# Side-chain swaps in a minibinder against a phage gp6-like head-tail connector protein

The target is a phage gp6-like head-tail connector protein from Hyphomicrobiales.

Target sequence: MKSREQLVTRALQKLKVLAAGQSPSAEDYQVVNDDVEPVLSDLSTRNVYPFGDPDQIEDNAFVQLAICLAIASANDFGSPQIDSGLSNEQLRLSTESRLRELTAQTLSGQPLQVDYF

Starting binder sequence: SEREMILLKLKGVEKAIAMLEQKLQRYLNEREEQGGGDEQLERMIESTEEKIERYEENKEEKEIELEQA

Folding the sequences together gives this model.
Amino acid sequence: MKSREQLVTRALQKLKVLAAGQSPSAEDYQVVNDDVEPVLSDLSTRNVYPFGDPDQIEDNAFVQLAICLAIASANDFGSPQIDSGLSNEQLRLSTESRLRELTAQTLSGQPLQVDYF
Amino acid sequence: SEREMILLKLKGVEKAIAMLEQKLQRYLNEREEQGGGDEQLERMIESTEEKIERYEENKEEKEIELEQA
Repeated sequence: MKSREQLVTRALQKLKVLAAGQSPSAEDYQVVNDDVEPVLSDLSTRNVYPFGDPDQIEDNAFVQLAICLAIASANDFGSPQIDSGLSNEQLRLSTESRLRELTAQTLSGQPLQVDYF
Repeated sequence: SEREMILLKLKGVEKAIAMLEQKLQRYLNEREEQGGGDEQLERMIESTEEKIERYEENKEEKEIELEQA
């Protein structure tokens, strides 16, 4: 499980506002922290990832949720490019596709099937 | 149940709106302290206002879904 603070910190690192091992300013933290519930609500209402608990974030969704949070907050930090090879919109679509896969796995109660030859 | 899931989503949308309103209020306070004229701050305010409108529409959609469930 990951905490809300870990999620916000990871998003700030994705936005390149925070280097590894640094603590965020209260102002930067608050800007991203204010977007946590909006991001989780958006993913839930669109059935992309309905399991978001801001205080108990599943390890398997953590990085993808942090990317979604960074993209949602990007305008507040001058819209930095988060991924070296993708626009933020392309990254959002790819990340949400991953979250949909996790949602499907959780609802089925089964891991992804391995092909047998 | 379907009704219970819609109610949970409504609670989430209401919290999301509250957080965005807090964010908007901080930006409005910053604009007043500066006296205006910061183009980036104006874009941040506008973007936040547009998000609030979208989330209020999402709330209305979920309220309609609840009435139909």

All structures and binding changes here are computed predictions, not experimental observations.

## Ala16Phe

Q: What does Ala16Phe, in the binder's first helix, do to binding?

A: Predicted affinity falls sharply, so the starting binder remains the parent sequence, the best design so far. Ala16 rests against the target's Pro38, and the mutant cannot be placed reliably on the target. A phenyl ring probably needs more room than this methyl group occupies.

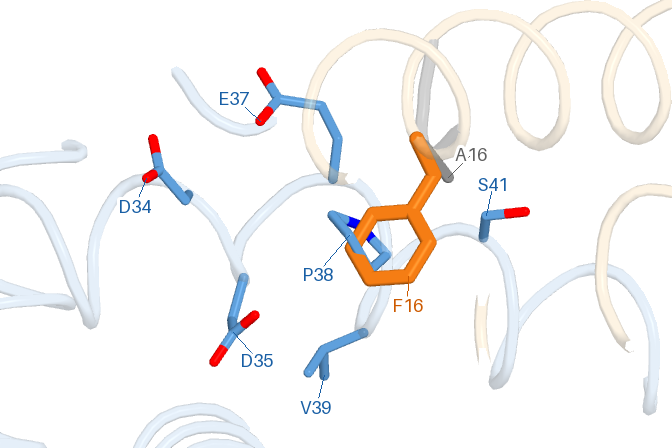
Ala16Phe overlaid on the parent's pose near target Glu37, Pro38 and Ser41, with the old side chain gray, the new one orange and target residues blue. Each close-up shows one of several predicted models, with close polar atoms joined by dashes; the description keeps to bonds found in a majority of the models.

## Lys15Asn

Q: How does the binder fare with Lys15Asn in helix 1?

A: It is predicted to bind more weakly. Lys15 lies against the target's acidic Glu37, while the mutant has no well-defined binding position. Shorter, neutral asparagine may lack both the reach and the charge that suit this neighbor.

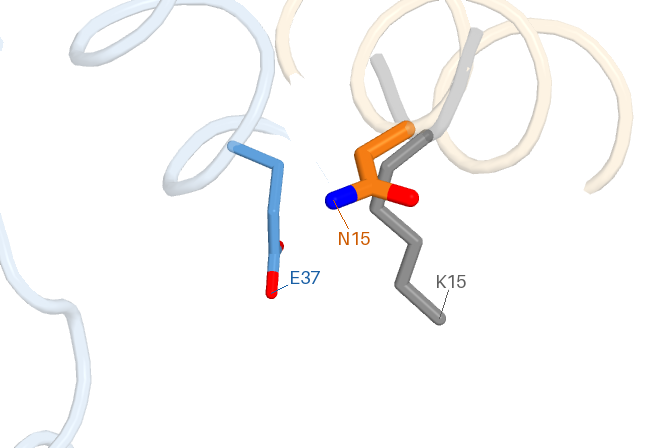
Lys15Asn overlaid on the parent's pose beside target Glu37.

## Gly12Tyr

Q: What follows from Gly12Tyr, also in helix 1?

A: Predicted affinity falls, and the placement becomes uncertain. Gly12 only grazes the target's Ser41, but glycine has no side chain, so even light contact suggests little clearance for a tyrosine ring.

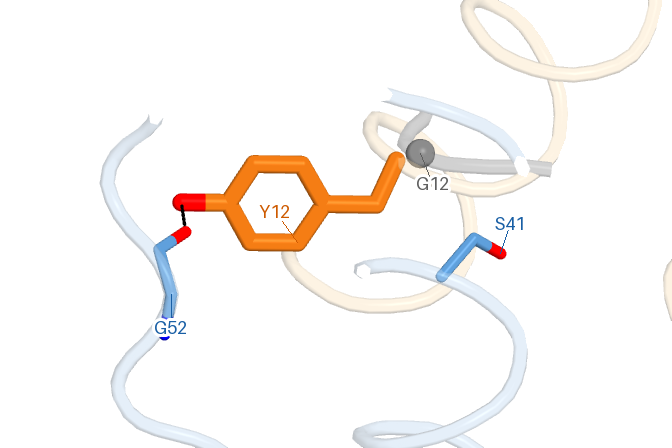
Gly12Tyr with target Ser41 and Gly52.

## Met19Lys and Gln22Tyr

Q: What happens when helix 1 takes both Met19Lys and Gln22Tyr?

A: Predicted affinity is essentially unchanged, and neither swap is kept. Lys19 preserves methionine's packing against target Asp34, Glu37 and Pro38, but brings its positive charge near target Arg4. Tyr22 lies against Asp34, which glutamine only brushed. Extra packing may offset repulsion, or both may matter little.

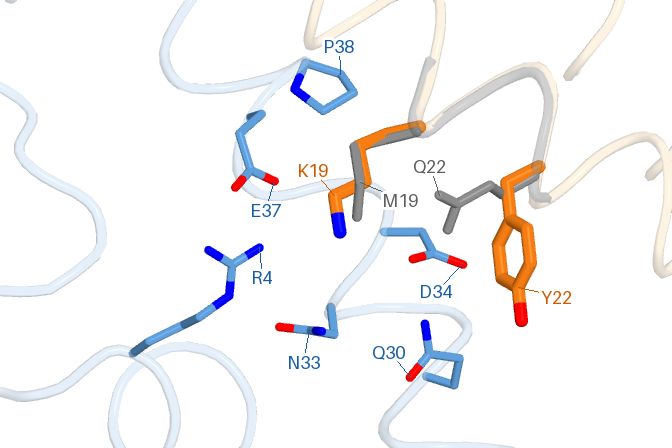
Met19Lys and Gln22Tyr with target Arg4, Asp34, Glu37 and Pro38.

## Lys9Thr and Leu20Phe

Q: How does pairing Lys9Thr with Leu20Phe in helix 1 affect binding?

A: The mutant is predicted to bind far more weakly. In the parent sequence, Lys9 contacts target Thr45 and hydrogen-bonds to target Asn47, while Leu20 sits against Pro38. No dependable complex emerges with the swaps. Threonine may be too short or phenylalanine too bulky, and the pair cannot separate these explanations.

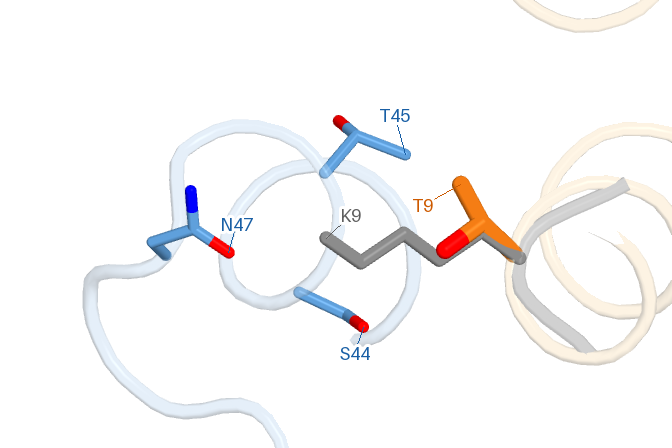
Lys9Thr overlaid on the parent's pose near target Ser44, Thr45 and Asn47.

## Arg26Asn

Q: What is the effect of Arg26Asn, further along helix 1?

A: Predicted affinity falls steeply. Arg26 lies along the target's Gln30 and forms a salt bridge, a pairing of opposite charges, with Asp34. Asparagine cannot supply that charge, which may be why the mutant finds no convincing position.

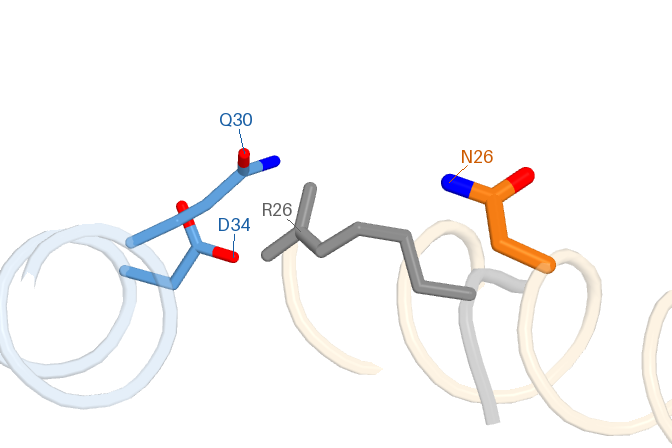
Arg26Asn with target Gln30 and Asp34.

## Ala16Leu and Tyr55Met

Q: What comes of Ala16Leu in helix 1 together with Tyr55Met in helix 2?

A: Predicted affinity falls a long way, leaving the binding arrangement unclear. Both original residues touch target Pro38, and Tyr55 also hydrogen-bonds to its backbone. Leucine may crowd the site, as phenylalanine seemed to, but methionine also gives up the hydrogen-bond donor. Either could be responsible.

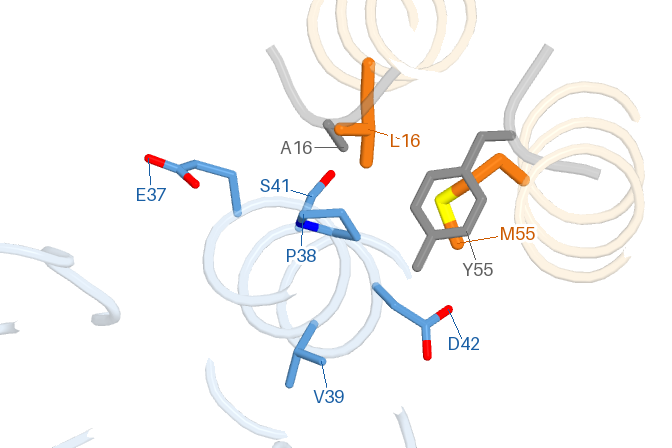
Ala16Leu and Tyr55Met around target Pro38, Ser41 and Asp42.

## Met44Asn

Q: How does Met44Asn, in helix 2, change binding?

A: Much weaker binding is predicted, with no reliable placement. Met44 makes only glancing contact with target Asn75 and Asp76, which hardly explains so large a loss. Asparagine may be too short to cover this patch.

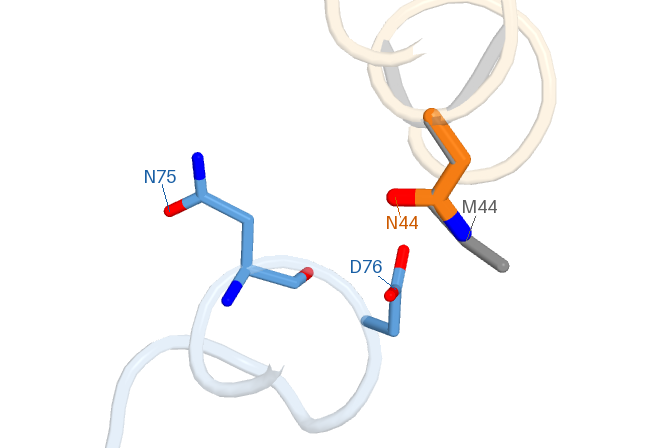
Met44Asn overlaid on the parent's pose near target Asn75 and Asp76.

## Ser47Arg

Q: What does the swap Ser47Arg in helix 2 bring?

A: It brings a large fall in predicted affinity. The binder's Ser47 just brushes target Asn75, and the mutant's position is unresolved. Although the target has acidic residues nearby, long, charged arginine may not fit where serine sits.

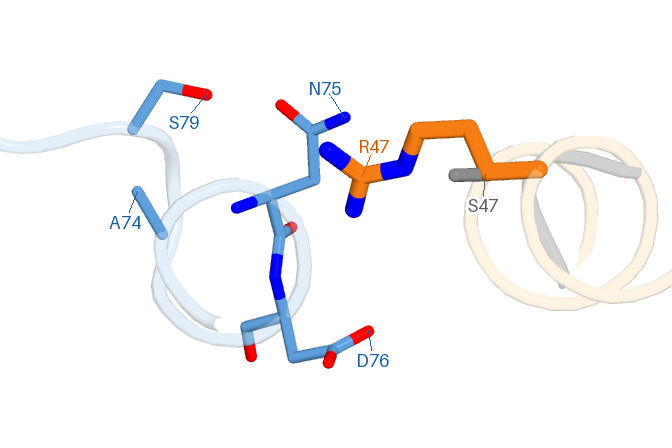
Ser47Arg overlaid on the parent's pose near target Ala74, Asn75, Asp76 and Ser79.

## Lys9Tyr

Q: How does Lys9Tyr perform as a single swap?

A: The mutant is predicted to bind much more weakly and has no settled position. Tyrosine can donate a hydrogen bond, but its rigid ring probably cannot follow lysine's path across target Thr45 to target Asn47. It also removes a positive charge.

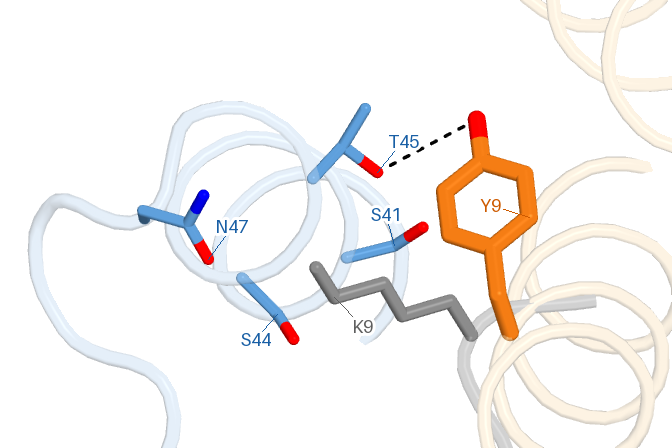
Lys9Tyr with target Ser41, Ser44, Thr45 and Asn47.

## Arg26His

Q: What happens with Arg26His?

A: Predicted affinity falls heavily, and the complex is poorly defined. Histidine is shorter than arginine and mostly uncharged at neutral pH, so it is unlikely to reproduce the salt bridge with target Asp34.

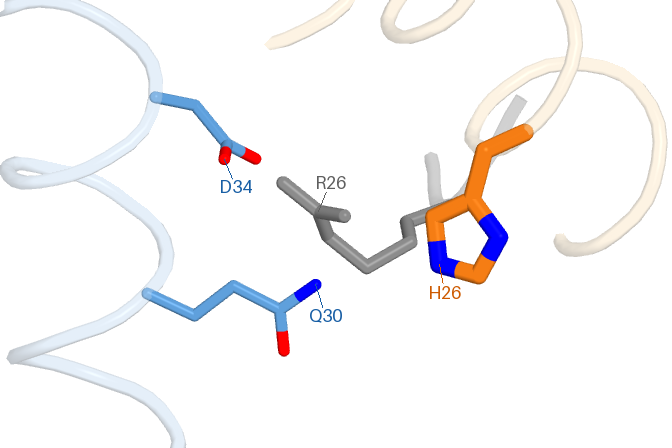
Arg26His with target Gln30 and Asp34.

## Arg26Thr

Q: And how does Arg26Thr compare with the parent sequence?

A: Binding is predicted to be far weaker, again without a trustworthy placement. Threonine's small, branched side chain offers neither arginine's length along target Gln30 nor its charge for Asp34.

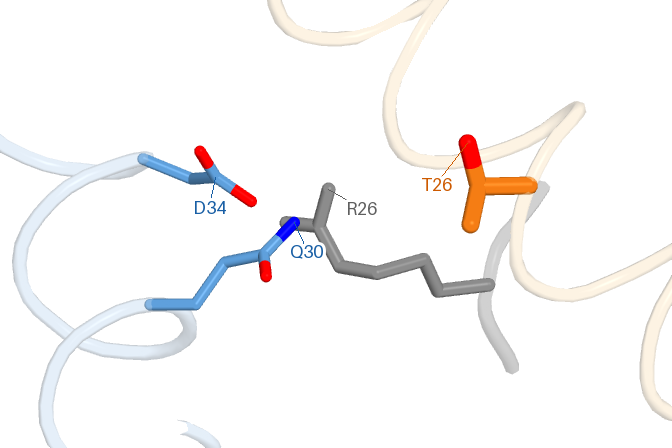
Arg26Thr with target Gln30 and Asp34.

## Ser47Leu and Lys51Val

Q: What results from combining Ser47Leu and Lys51Val in helix 2?

A: Predicted affinity falls greatly, and the mutant's position is uncertain. Lys51 hydrogen-bonds to the backbone of target Ala72, which valine's side chain cannot do. Leucine replaces serine's light touch on polar Asn75 with a larger, nonpolar group. Either swap, or both, could account for the loss.

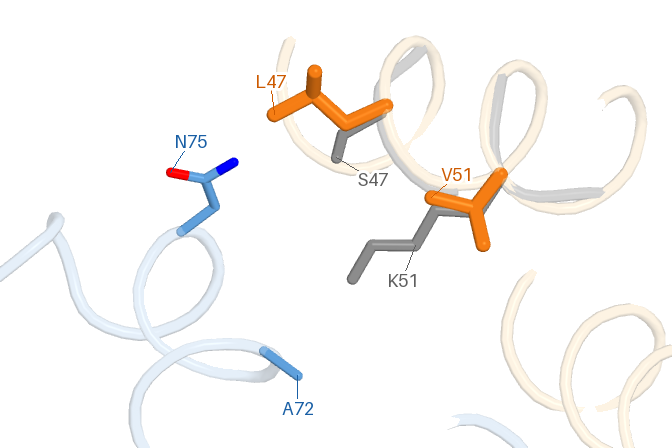
Ser47Leu and Lys51Val overlaid on the parent's pose near target Ala72 and Asn75.

## Arg26Trp

Q: Where does Arg26Trp leave the binder?

A: It is predicted to bind far more weakly, with no clear binding position. Tryptophan has ample surface to lay against target Gln30, but no charge for Asp34. Neutral replacements of very different sizes all fare badly here, which points to the salt bridge as the important feature.

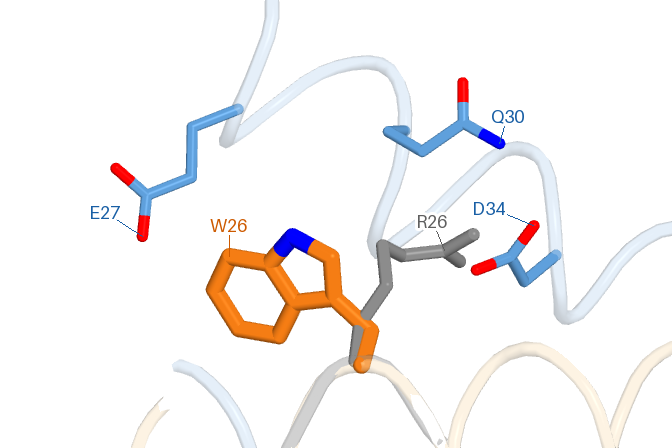
Arg26Trp overlaid on the parent's pose near target Glu27, Gln30 and Asp34.

## Glu56Gln

Q: What does Glu56Gln, in helix 2, do?

A: Predicted affinity rises, and this mutant becomes the parent sequence. Neither residue makes a lasting contact with the target, so contacts do not explain the gain. Removing a negative charge might ease long-range repulsion from the acidic binding site.

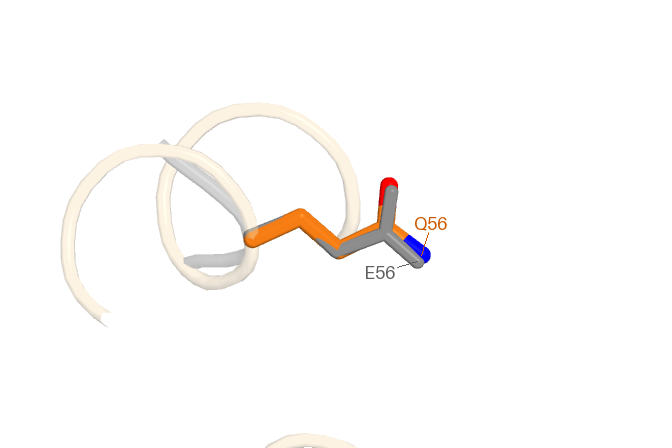
Glu56Gln, with no target residue close enough to be drawn.

## Tyr27Leu

Q: How does the new parent sequence respond to Tyr27Leu in helix 1?

A: There is a steep fall in predicted affinity. The binder's Tyr27 both leans on target Asp76 and hydrogen-bonds to it, whereas the mutant cannot be positioned with confidence. Leucine has no hydroxyl and probably makes a poor neighbor for the carboxylate.

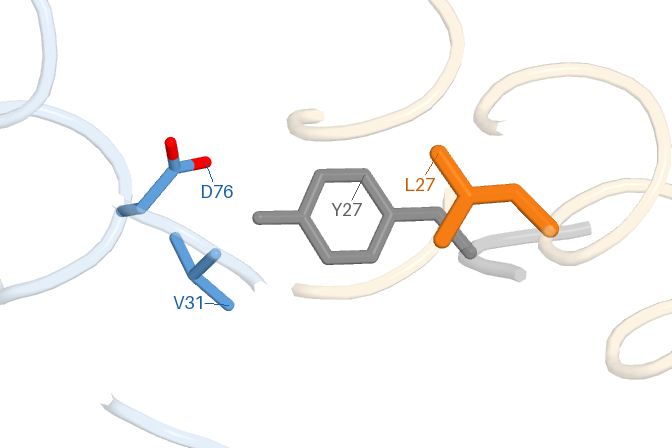
Tyr27Leu with target Val31 and Asp76.

## Met44His

Q: What changes with Met44His?

A: Predicted affinity stays about level, and the swap is not kept. In the current parent sequence, Met44 rests on target Asp76. Histidine retains that contact, adds a hydrogen bond to Asp76 and reaches target Val31.

Elsewhere, binder Lys9 gains packing and a backbone hydrogen bond at target Ser44, and the backbone of binder Gly12 bonds to target Ser41. However, Lys15 loses its packing on target Glu37, and Met19 loses target Asp34 and Pro38. These gains and losses appear to cancel.

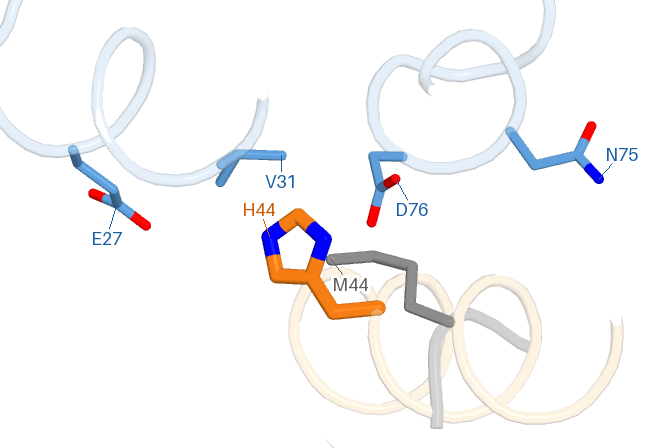
Met44His with target Glu27, Val31, Asn75 and Asp76.

## Ser47Asn

Q: What is the outcome of Ser47Asn?

A: The mutant is predicted to bind much more tightly and becomes the parent sequence, retaining Glu56Gln. The binder's new Asn47 sits against target Asn75, which serine only skimmed. Binder Lys23 also gains packing on target Val31 and a hydrogen bond to its backbone. A modest, neutral, polar side chain seems to fill this space where arginine does not, perhaps seating helix 1 better too.

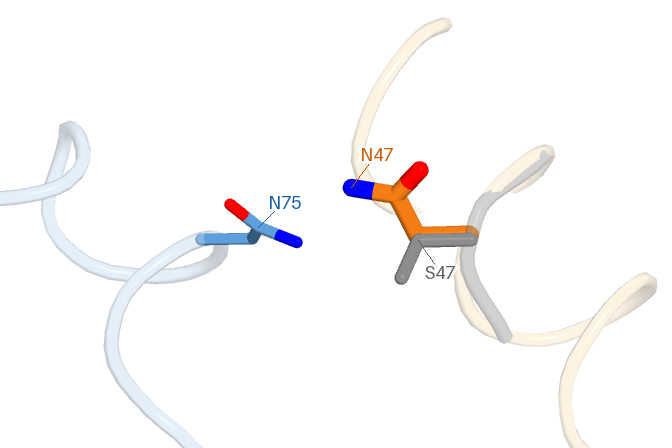
Ser47Asn with target Asn75.

## Glu30Lys and Tyr55His

Q: How do Glu30Lys in helix 1 and Tyr55His in helix 2 act together?

A: Predicted affinity rises, and both swaps enter the parent sequence. Binder Glu30 has no persistent contact beforehand, though in the starting binder it lies near the like-charged target Glu27. Lys30 forms a salt bridge with that residue. His55 preserves tyrosine's packing and backbone hydrogen bond at target Pro38, while binder Lys9 loses its packing on target Thr45. The salt bridge is a plausible source of the gain, but neither swap is tested alone.

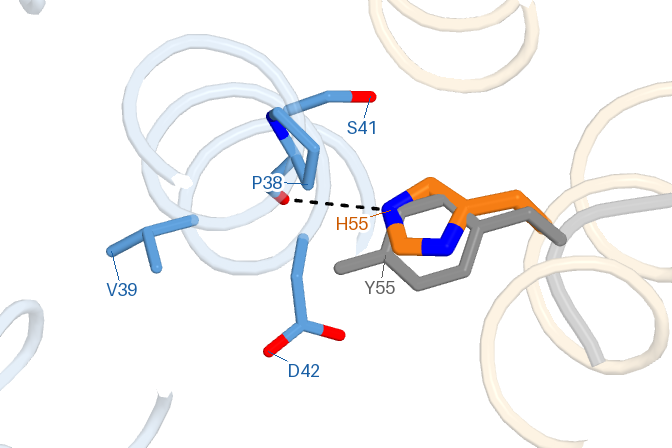
Tyr55His with target Pro38, Val39, Ser41 and Asp42.

## What this target wants from a binder

The best design carries Glu30Lys, Ser47Asn, Tyr55His and Glu56Gln. Its modelled interface is confident, and it is predicted to bind far more tightly than the starting binder.

Final binder sequence: SEREMILLKLKGVEKAIAMLEQKLQRYLNKREEQGGGDEQLERMIENTEEKIERHQENKEEKEIELEQA

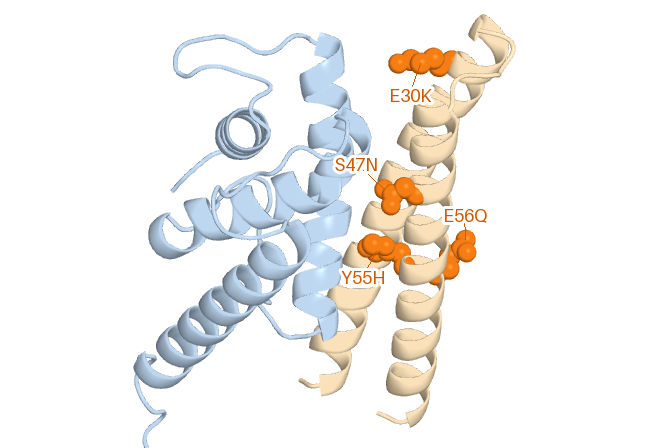
The final complex, with the target pale blue, the binder pale orange and side chains that differ from the start as orange spheres.

The predictions favor long, positive side chains on helix 1 facing the target's acidic residues. Binder Arg26 pairs with Asp34, Lys23 with Asp35 and Asp76, and Lys30 with Glu27, while Lys15 lies against Glu37. The evidence is strongest for Arg26, where every replacement tried causes a large predicted loss.

Around target Pro38, the predictions favor close packing from binder Ala16, Met19 and Leu20, with a ring that can donate a hydrogen bond, histidine or tyrosine, at position 55. Binder positions 12 and 16 appear to need small residues.

Polar contacts complete the interface. Binder Tyr27 hydrogen-bonds to target Asp76, Lys9 to target Asn47, and Lys51 and the untested Gln40 to the backbones of target Ala72 and Asn75, respectively. Against target Asn75, asparagine is the preferred residue at binder position 47. Position 44 accepts methionine or histidine beside target Asp76, and neutral glutamine is favored over glutamate at 56.

The predictions argue against bulky rings at binder positions 9, 12 and 16, asparagine at 15 or 44, arginine at 47, and swaps that remove the charge of Arg26 or the hydrogen bond of Tyr27.